Designing a minibinder against an Asp23/Gls24 family protein

The target is an Asp23/Gls24 family envelope stress response protein from Streptosporangiaceae.

Target sequence: MPAKTPAHEIADRVRQCPDVEGLSGGPFGVVATYLPGETVPGVAIRDDEVEISIVAKAGRPLPEIAGEVREAIKELTGGRAVNIHIGGLK

Starting binder: MDKLLSVKFILKNGIIGTQFVFEAEDGEEWNLTLSEVPVTEENVKILLKQLDNLEDWVNNKDVSEKVKKIFKNARKKVEKIYKKLQ

Predicted structure:
Amino acid sequence: MPAKTPAHEIADRVRQCPDVEGLSGGPFGVVATYLPGETVPGVAIRDDEVEISIVAKAGRPLPEIAGEVREAIKELTGGRAVNIHIGGLK
Amino acid sequence: MDKLLSVKFILKNGIIGTQFVFEAEDGEEWNLTLSEVPVTEENVKILLKQLDNLEDWVNNKDVSEKVKKIFKNARKKVEKIYKKLQ
């Protein structure tokens, strides 16, 4: 496997958050990081923002789940704005 | 506890969704976007379920009456769209 990138580290932290079912690029597949030979779905690191796209587990209020995701990755954003997208529930 | 600052209903070019702006306890703003997706019965049902999940949270937190009203109106619009698609 290649050395761990910021996108991989962000994805790993997001997957560890409570009530995150998984990462998803959305219905258009546009939230992703493209690396040699692989794709990290649900994580996009742009010049001025980090976008995280997830499917959440039903139960807890979505703002609590999303806020925990932001907290888990905020030190990895390099001062970029954080956008959490929830496109589905399970 | 993060504070909800604003709510935006999205219906444009066949795309439906809702965006929420929060202020974290550390003072930074961040966004939560729900189901910014094509308008279909399945997708609108998911968005409506997501909004129902937030309803108790919005009504029980220190959220301005203006923001509460915008949220209620957004949910009504989504519900109306869902009923038309059935």

All structures and binding effects here are model predictions, and experiments might show something different.

The first design makes the edit Leu54Arg in the binder's first helix, where the leucine rests against target Leu62 and Pro63. It is predicted to bind far more weakly, so the starting binder remains the template for further edits. Arginine keeps Leu62 but loses Pro63, and binder Gln50 and Asn53 lose hydrogen bonds to the target backbone. A long, charged side chain probably fits this nonpolar patch poorly.

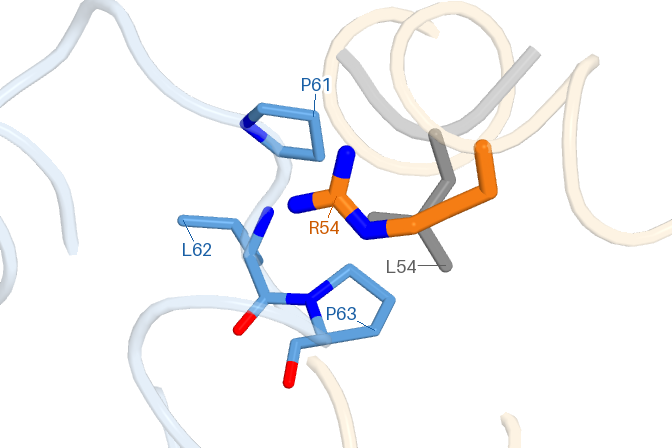
Leu54Arg beside target Pro61, Leu62 and Pro63, with the old side chain in gray, the new one in orange and target residues in blue. Dashes in these pictures mark polar contacts in a single prediction; the description keeps to bonds found in a majority of the models.

Pro38Leu replaces a proline in the binder's fourth strand that lies against Pro27 and Phe28 in a target loop. The design underperforms in silico and is set aside. Leucine reaches only Phe28, and binder Asn53 loses its hydrogen bonds to the target. The compact proline ring may hold the strand in a shape that suits this loop.

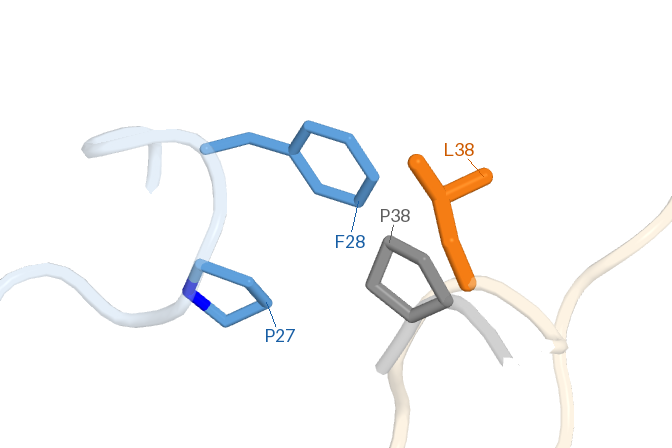
Pro38Leu with target Pro27 and Phe28.

Thr33Ile lies in the third strand, whose backbone pairs here with target Ile84 and Ile86 while the threonine touches target His85. The edit is predicted to be beneficial, and this design becomes the template. Isoleucine preserves those interactions and adds target Asn83. A more hydrophobic side chain plausibly covers the face of the paired strands better.

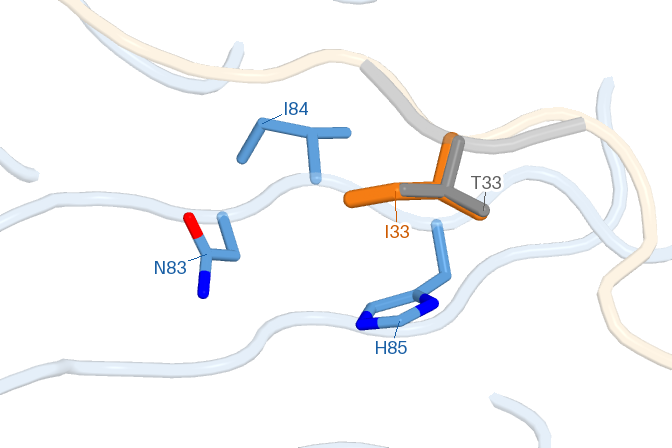
Thr33Ile with target Asn83, Ile84 and His85.

Next comes Phe22Ile/Leu32Thr/Ile46Asn. Phe22 contacts target Pro63, Leu32 sits among target Pro63, Ala66, Ile84 and Ile86, and Ile46 grazes target residues 87 to 89. The design comes out far behind in the prediction. Ile22 hardly reaches Pro63, Thr32 gains a hydrogen bond to the Ile84 backbone but loses Ile86, and Asn46 makes no lasting contact. Reduced hydrophobic packing is a likely cause, though the edits cannot be judged separately.

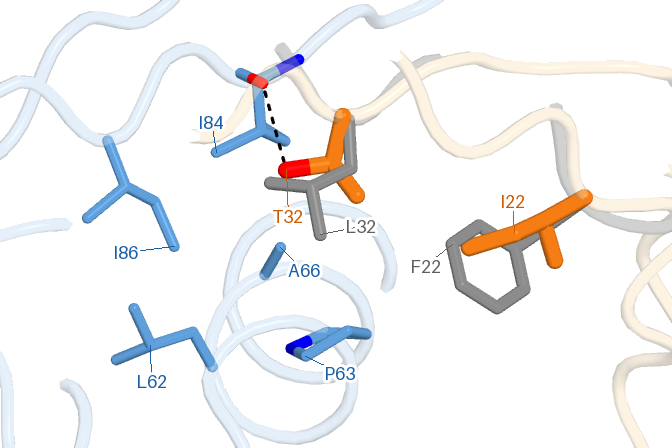
Leu32Thr and Phe22Ile with target Leu62, Pro63, Ala66, Ile84 and Ile86.

Ile33Val shortens the side chain that covers target Asn83 and His85. The change is predicted to be neutral, and the template keeps isoleucine. Valine retains His85 and the backbone pairing but gives up Asn83, which suggests that nonpolar character matters more here than reaching Asn83.

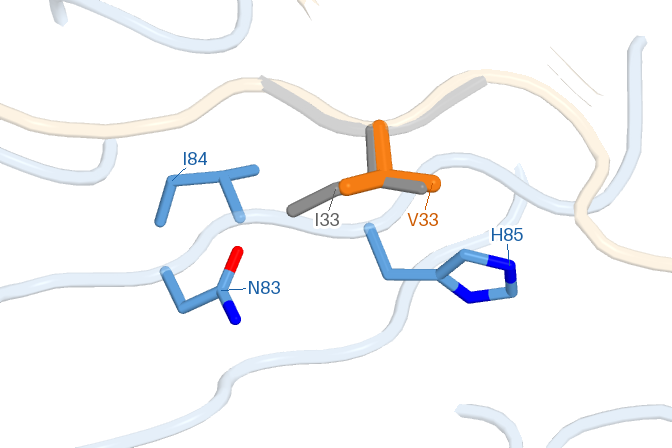
Ile33Val with target Asn83, Ile84 and His85.

Ile33Met/Glu36Leu changes the same isoleucine along with a fourth-strand glutamate that only brushes target His85. Predicted binding is about the same, so neither edit is adopted. Met33 keeps His85 and the pairing, while Leu36 meets target Pro27 and binder Pro38 loses target Phe28. Position 33 seems to accept several nonpolar shapes, although effects of the two edits could cancel.

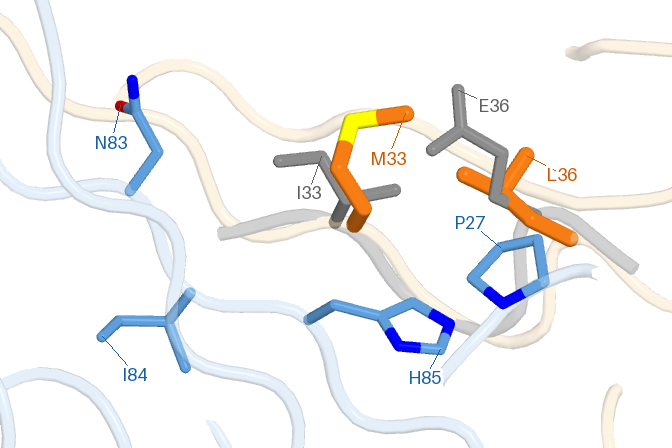
Ile33Met and Glu36Leu with target Pro27, Asn83, Ile84 and His85.

Pro38Ile returns to the proline beside target Pro27 and Phe28. This design is predicted to bind more weakly than the template. Like leucine, isoleucine holds Phe28 but loses Pro27, and binder Asn53 again loses its hydrogen bond to target Arg60. Hydrophobicity alone apparently cannot replace the shape of proline.

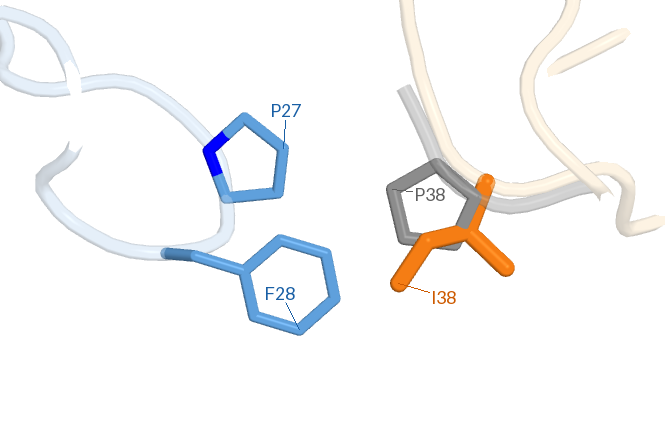
Pro38Ile with target Pro27 and Phe28.

Trp57Tyr/Asn60Ser alters a first-helix tryptophan lying over target Pro61 and Pro63, and a loop asparagine with no persistent target contact. The design outperforms the template in silico, and both edits are carried forward. Tyr57 touches only Pro63, and Ser60 stays clear of the target. Binder Leu34 gains target Ile86, while Leu32 loses target Ala66 and Ile84. These contacts do not explain the gain or show which edit produces it.

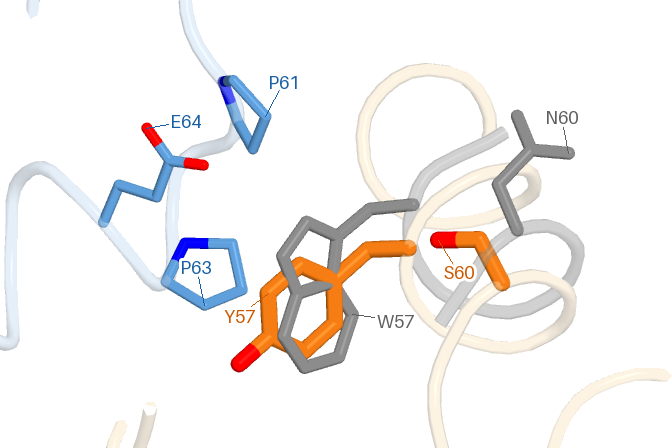
Trp57Tyr and Asn60Ser with target Pro61, Pro63 and Glu64.

In Leu34Met/Ile46Val/Leu54Arg, the original residues contact target Ile86, Gly88 and the Leu62/Pro63 pair, respectively. The combination is predicted to be strongly deleterious. Met34 only skims target Leu62 and Ile86, and neither Val46 nor Arg54 holds a contact. Since Leu54Arg alone causes a large predicted loss, it may account for much of this one.

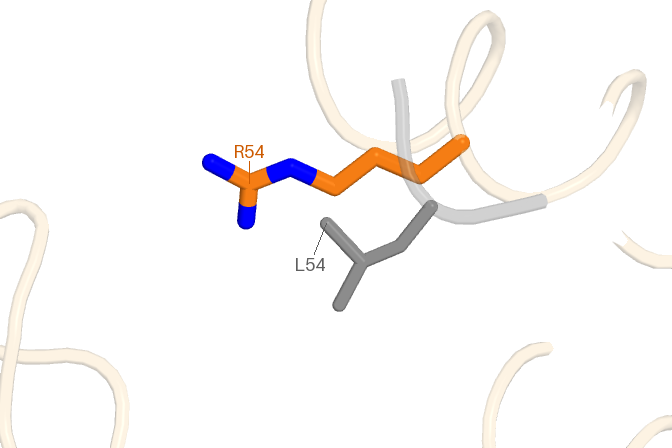
Leu54Arg, with the earlier binder laid onto the new pose and no target residue near enough to draw.

The next design is Phe22Leu/Asn31Tyr/Lys49Phe. Phe22 touches target Pro63, and Lys49 grazes target Leu89. Asn31 pairs through its backbone with target Val82 and Ile84 and hydrogen-bonds to target Asn83. The design comes out behind in the prediction. Phe49 gains packing against Leu89, but Leu22 nearly loses Pro63. Tyr31 stays against Asn83 and loses the Val82 pairing, and binder Asp26 loses its salt bridge to target Arg70. Together, these losses may outweigh the added packing.

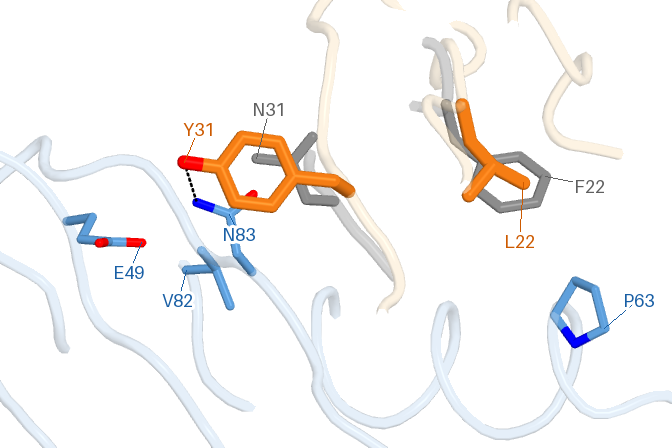
Asn31Tyr and Phe22Leu with target Glu49, Pro63, Val82 and Asn83.

Ser35Asp changes the loop residue just after the third strand, whose backbone hydrogen-bonds to that of target Ile86. This single edit is predicted to weaken binding greatly. Aspartate touches target Ile86 and Gly87, but the backbone bond disappears, as does the contact of binder Leu34 with Ile86. A carboxylate with no positive partner probably disturbs the end of the strand pairing.

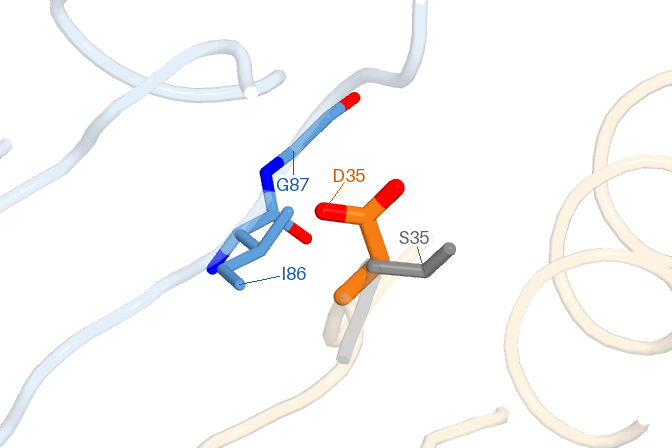
Ser35Asp with target Ile86 and Gly87.

Glu28Phe/Trp30Leu/Gln50Tyr involves both the third strand and the first helix. Glu28 forms a salt bridge with target Arg70, and Trp30 spans target Ala66, Gly67, Arg70, Val82 and Ile84. Gln50 touches target Leu62 and Leu89 and hydrogen-bonds to the target's Ile86 backbone. In silico, the design underperforms by a wide margin. Phe28 trades the salt bridge for contact with target Gly79, Leu30 retains only Arg70 and Val82, and Tyr50 lies against Ile86 and Leu89 without the hydrogen bond or Leu62. Losing the broad tryptophan ring is one plausible cause among several.

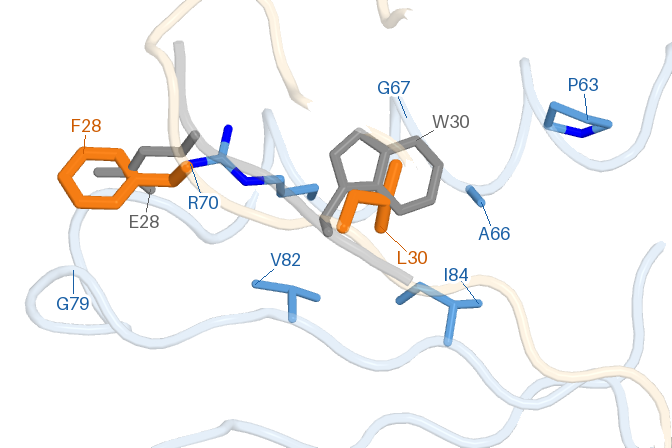
Trp30Leu and Glu28Phe with target Pro63, Ala66, Gly67, Arg70, Gly79, Val82 and Ile84.

Ala24Val/Leu32Asn/Leu34Ala replaces an alanine just within reach of target Arg70 and two leucines that contact target Ile86, with Leu32 also touching target Pro63. Much weaker binding is predicted, and the binder shifts on the target. Val24 remains marginal, but Asn32 and Ala34 take over backbone pairing with target Ile84, and Ile33 moves against target Pro63 and Ala66. The strand appears to slip out of register, perhaps because the leucines no longer anchor it.

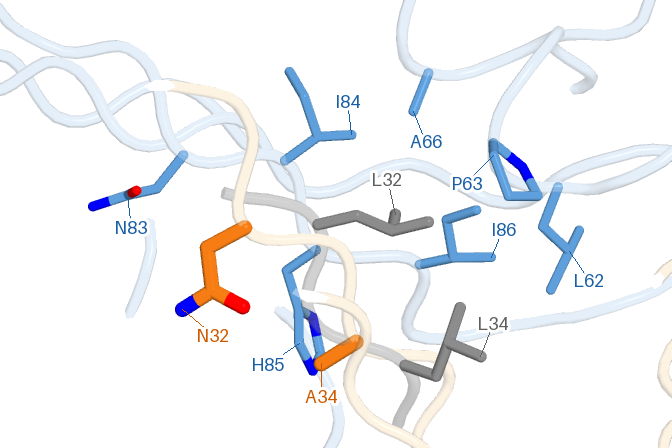
Leu32Asn and Leu34Ala with target Leu62, Pro63, Ala66, Asn83, Ile84, His85 and Ile86.

With Leu34Lys/Ser35Gly/Ile46Leu, the residues replaced are the leucine against target Ile86, the serine bonded to its backbone and the isoleucine beside target Gly88. The prediction puts this design behind the template. Lys34 makes only glancing contact, Gly35 and Leu46 make none that lasts, and binder Ile33 loses its pairing with Ile86. A charge on a nonpolar surface and a flexible glycine could both loosen this end of the strand.

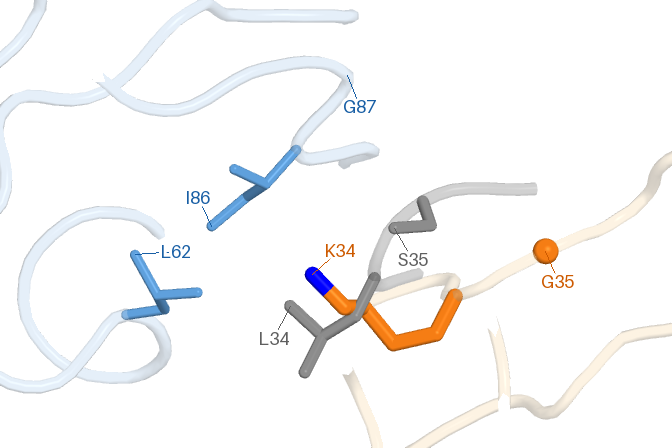
Leu34Lys and Ser35Gly with target Leu62, Ile86 and Gly87.

Val37Gln/Gln50Met/Lys76Glu changes a fourth-strand valine touching target Pro27, the glutamine that meets target Leu62, Ile86 and Leu89, and a second-helix lysine with no steady contact. The design is predicted to bind more tightly and becomes the template. Gln37 keeps Pro27 and adds a hydrogen bond to the backbone of target Gly87. Met50 gives up the glutamine's hydrogen bond but nestles among target Leu62, Ile86, Gly88 and Leu89, while Glu76 makes no contact. Either the new bond or the flexible nonpolar methionine could explain the gain.

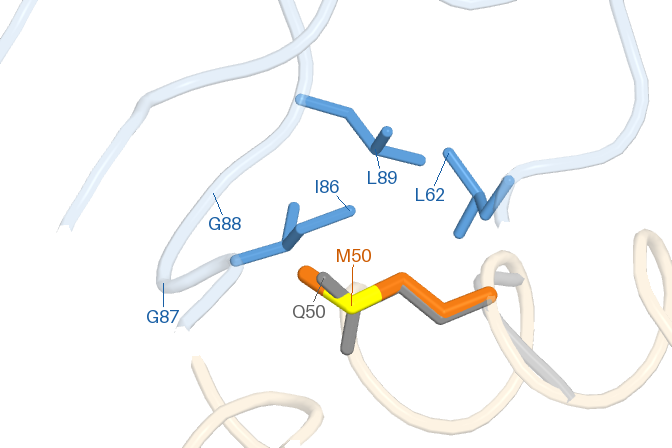
Gln50Met with target Leu62, Ile86, Gly87, Gly88 and Leu89.

Leu32Val/Met50Leu/Asn53Val alters that methionine, the leucine now touching target Pro63, Ala66 and Ile86, and a first-helix asparagine that hydrogen-bonds to the backbone of target Arg60 and Leu62. The design falls far behind in the prediction and is not kept. Val32 reaches only Ile86, Leu50 loses Gly88, and Val53 touches Leu62 but cannot make the side-chain hydrogen bonds. Thinner packing and the missing bonds probably both contribute.

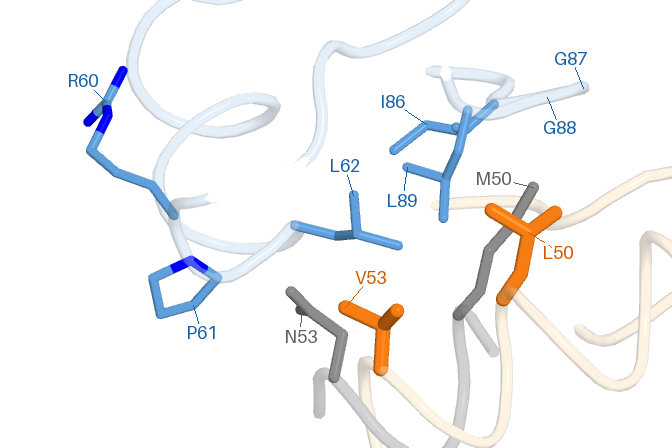
Met50Leu and Asn53Val with target Arg60, Pro61, Leu62, Ile86, Gly87, Gly88 and Leu89.

The best design overall carries Thr33Ile/Val37Gln/Gln50Met/Trp57Tyr/Asn60Ser/Lys76Glu. It far outperforms the starting binder in silico, and its interface is predicted with confidence.

Final binder: MDKLLSVKFILKNGIIGTQFVFEAEDGEEWNLILSEQPVTEENVKILLKMLDNLEDYVNSKDVSEKVKKIFKNAREKVEKIYKKLQ

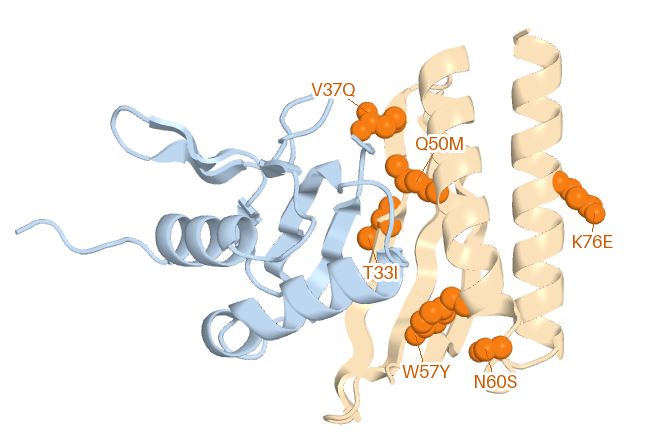
The final complex, with the target in pale blue, the binder in pale orange and side chains that differ from the start as orange spheres.

The predictions favor a binder whose residues 31 to 35 pair with the target strand from Val82 to Ile86, with a nonpolar residue at 33 over target His85. Trp30, Leu32 and Leu34 cover the surface between that strand and the target helix, and Asp26 pairs with target Arg70 and Lys74. Around target Leu62 and Pro63, the favored design places nonpolar or aromatic groups at Phe22, Met50, Leu54 and Tyr57, with Asn53 bonding to the target backbone. Gln37 and Pro38 meet target Pro27.

The clearest things to avoid, each predicted to be deleterious on its own, are arginine at 54, aspartate at 35, and leucine or isoleucine at 38. The predictions also disfavor smaller or polar residues at 32 and 34, and replacement of Phe22, Trp30 or Asn53, although that evidence comes only from combined edits.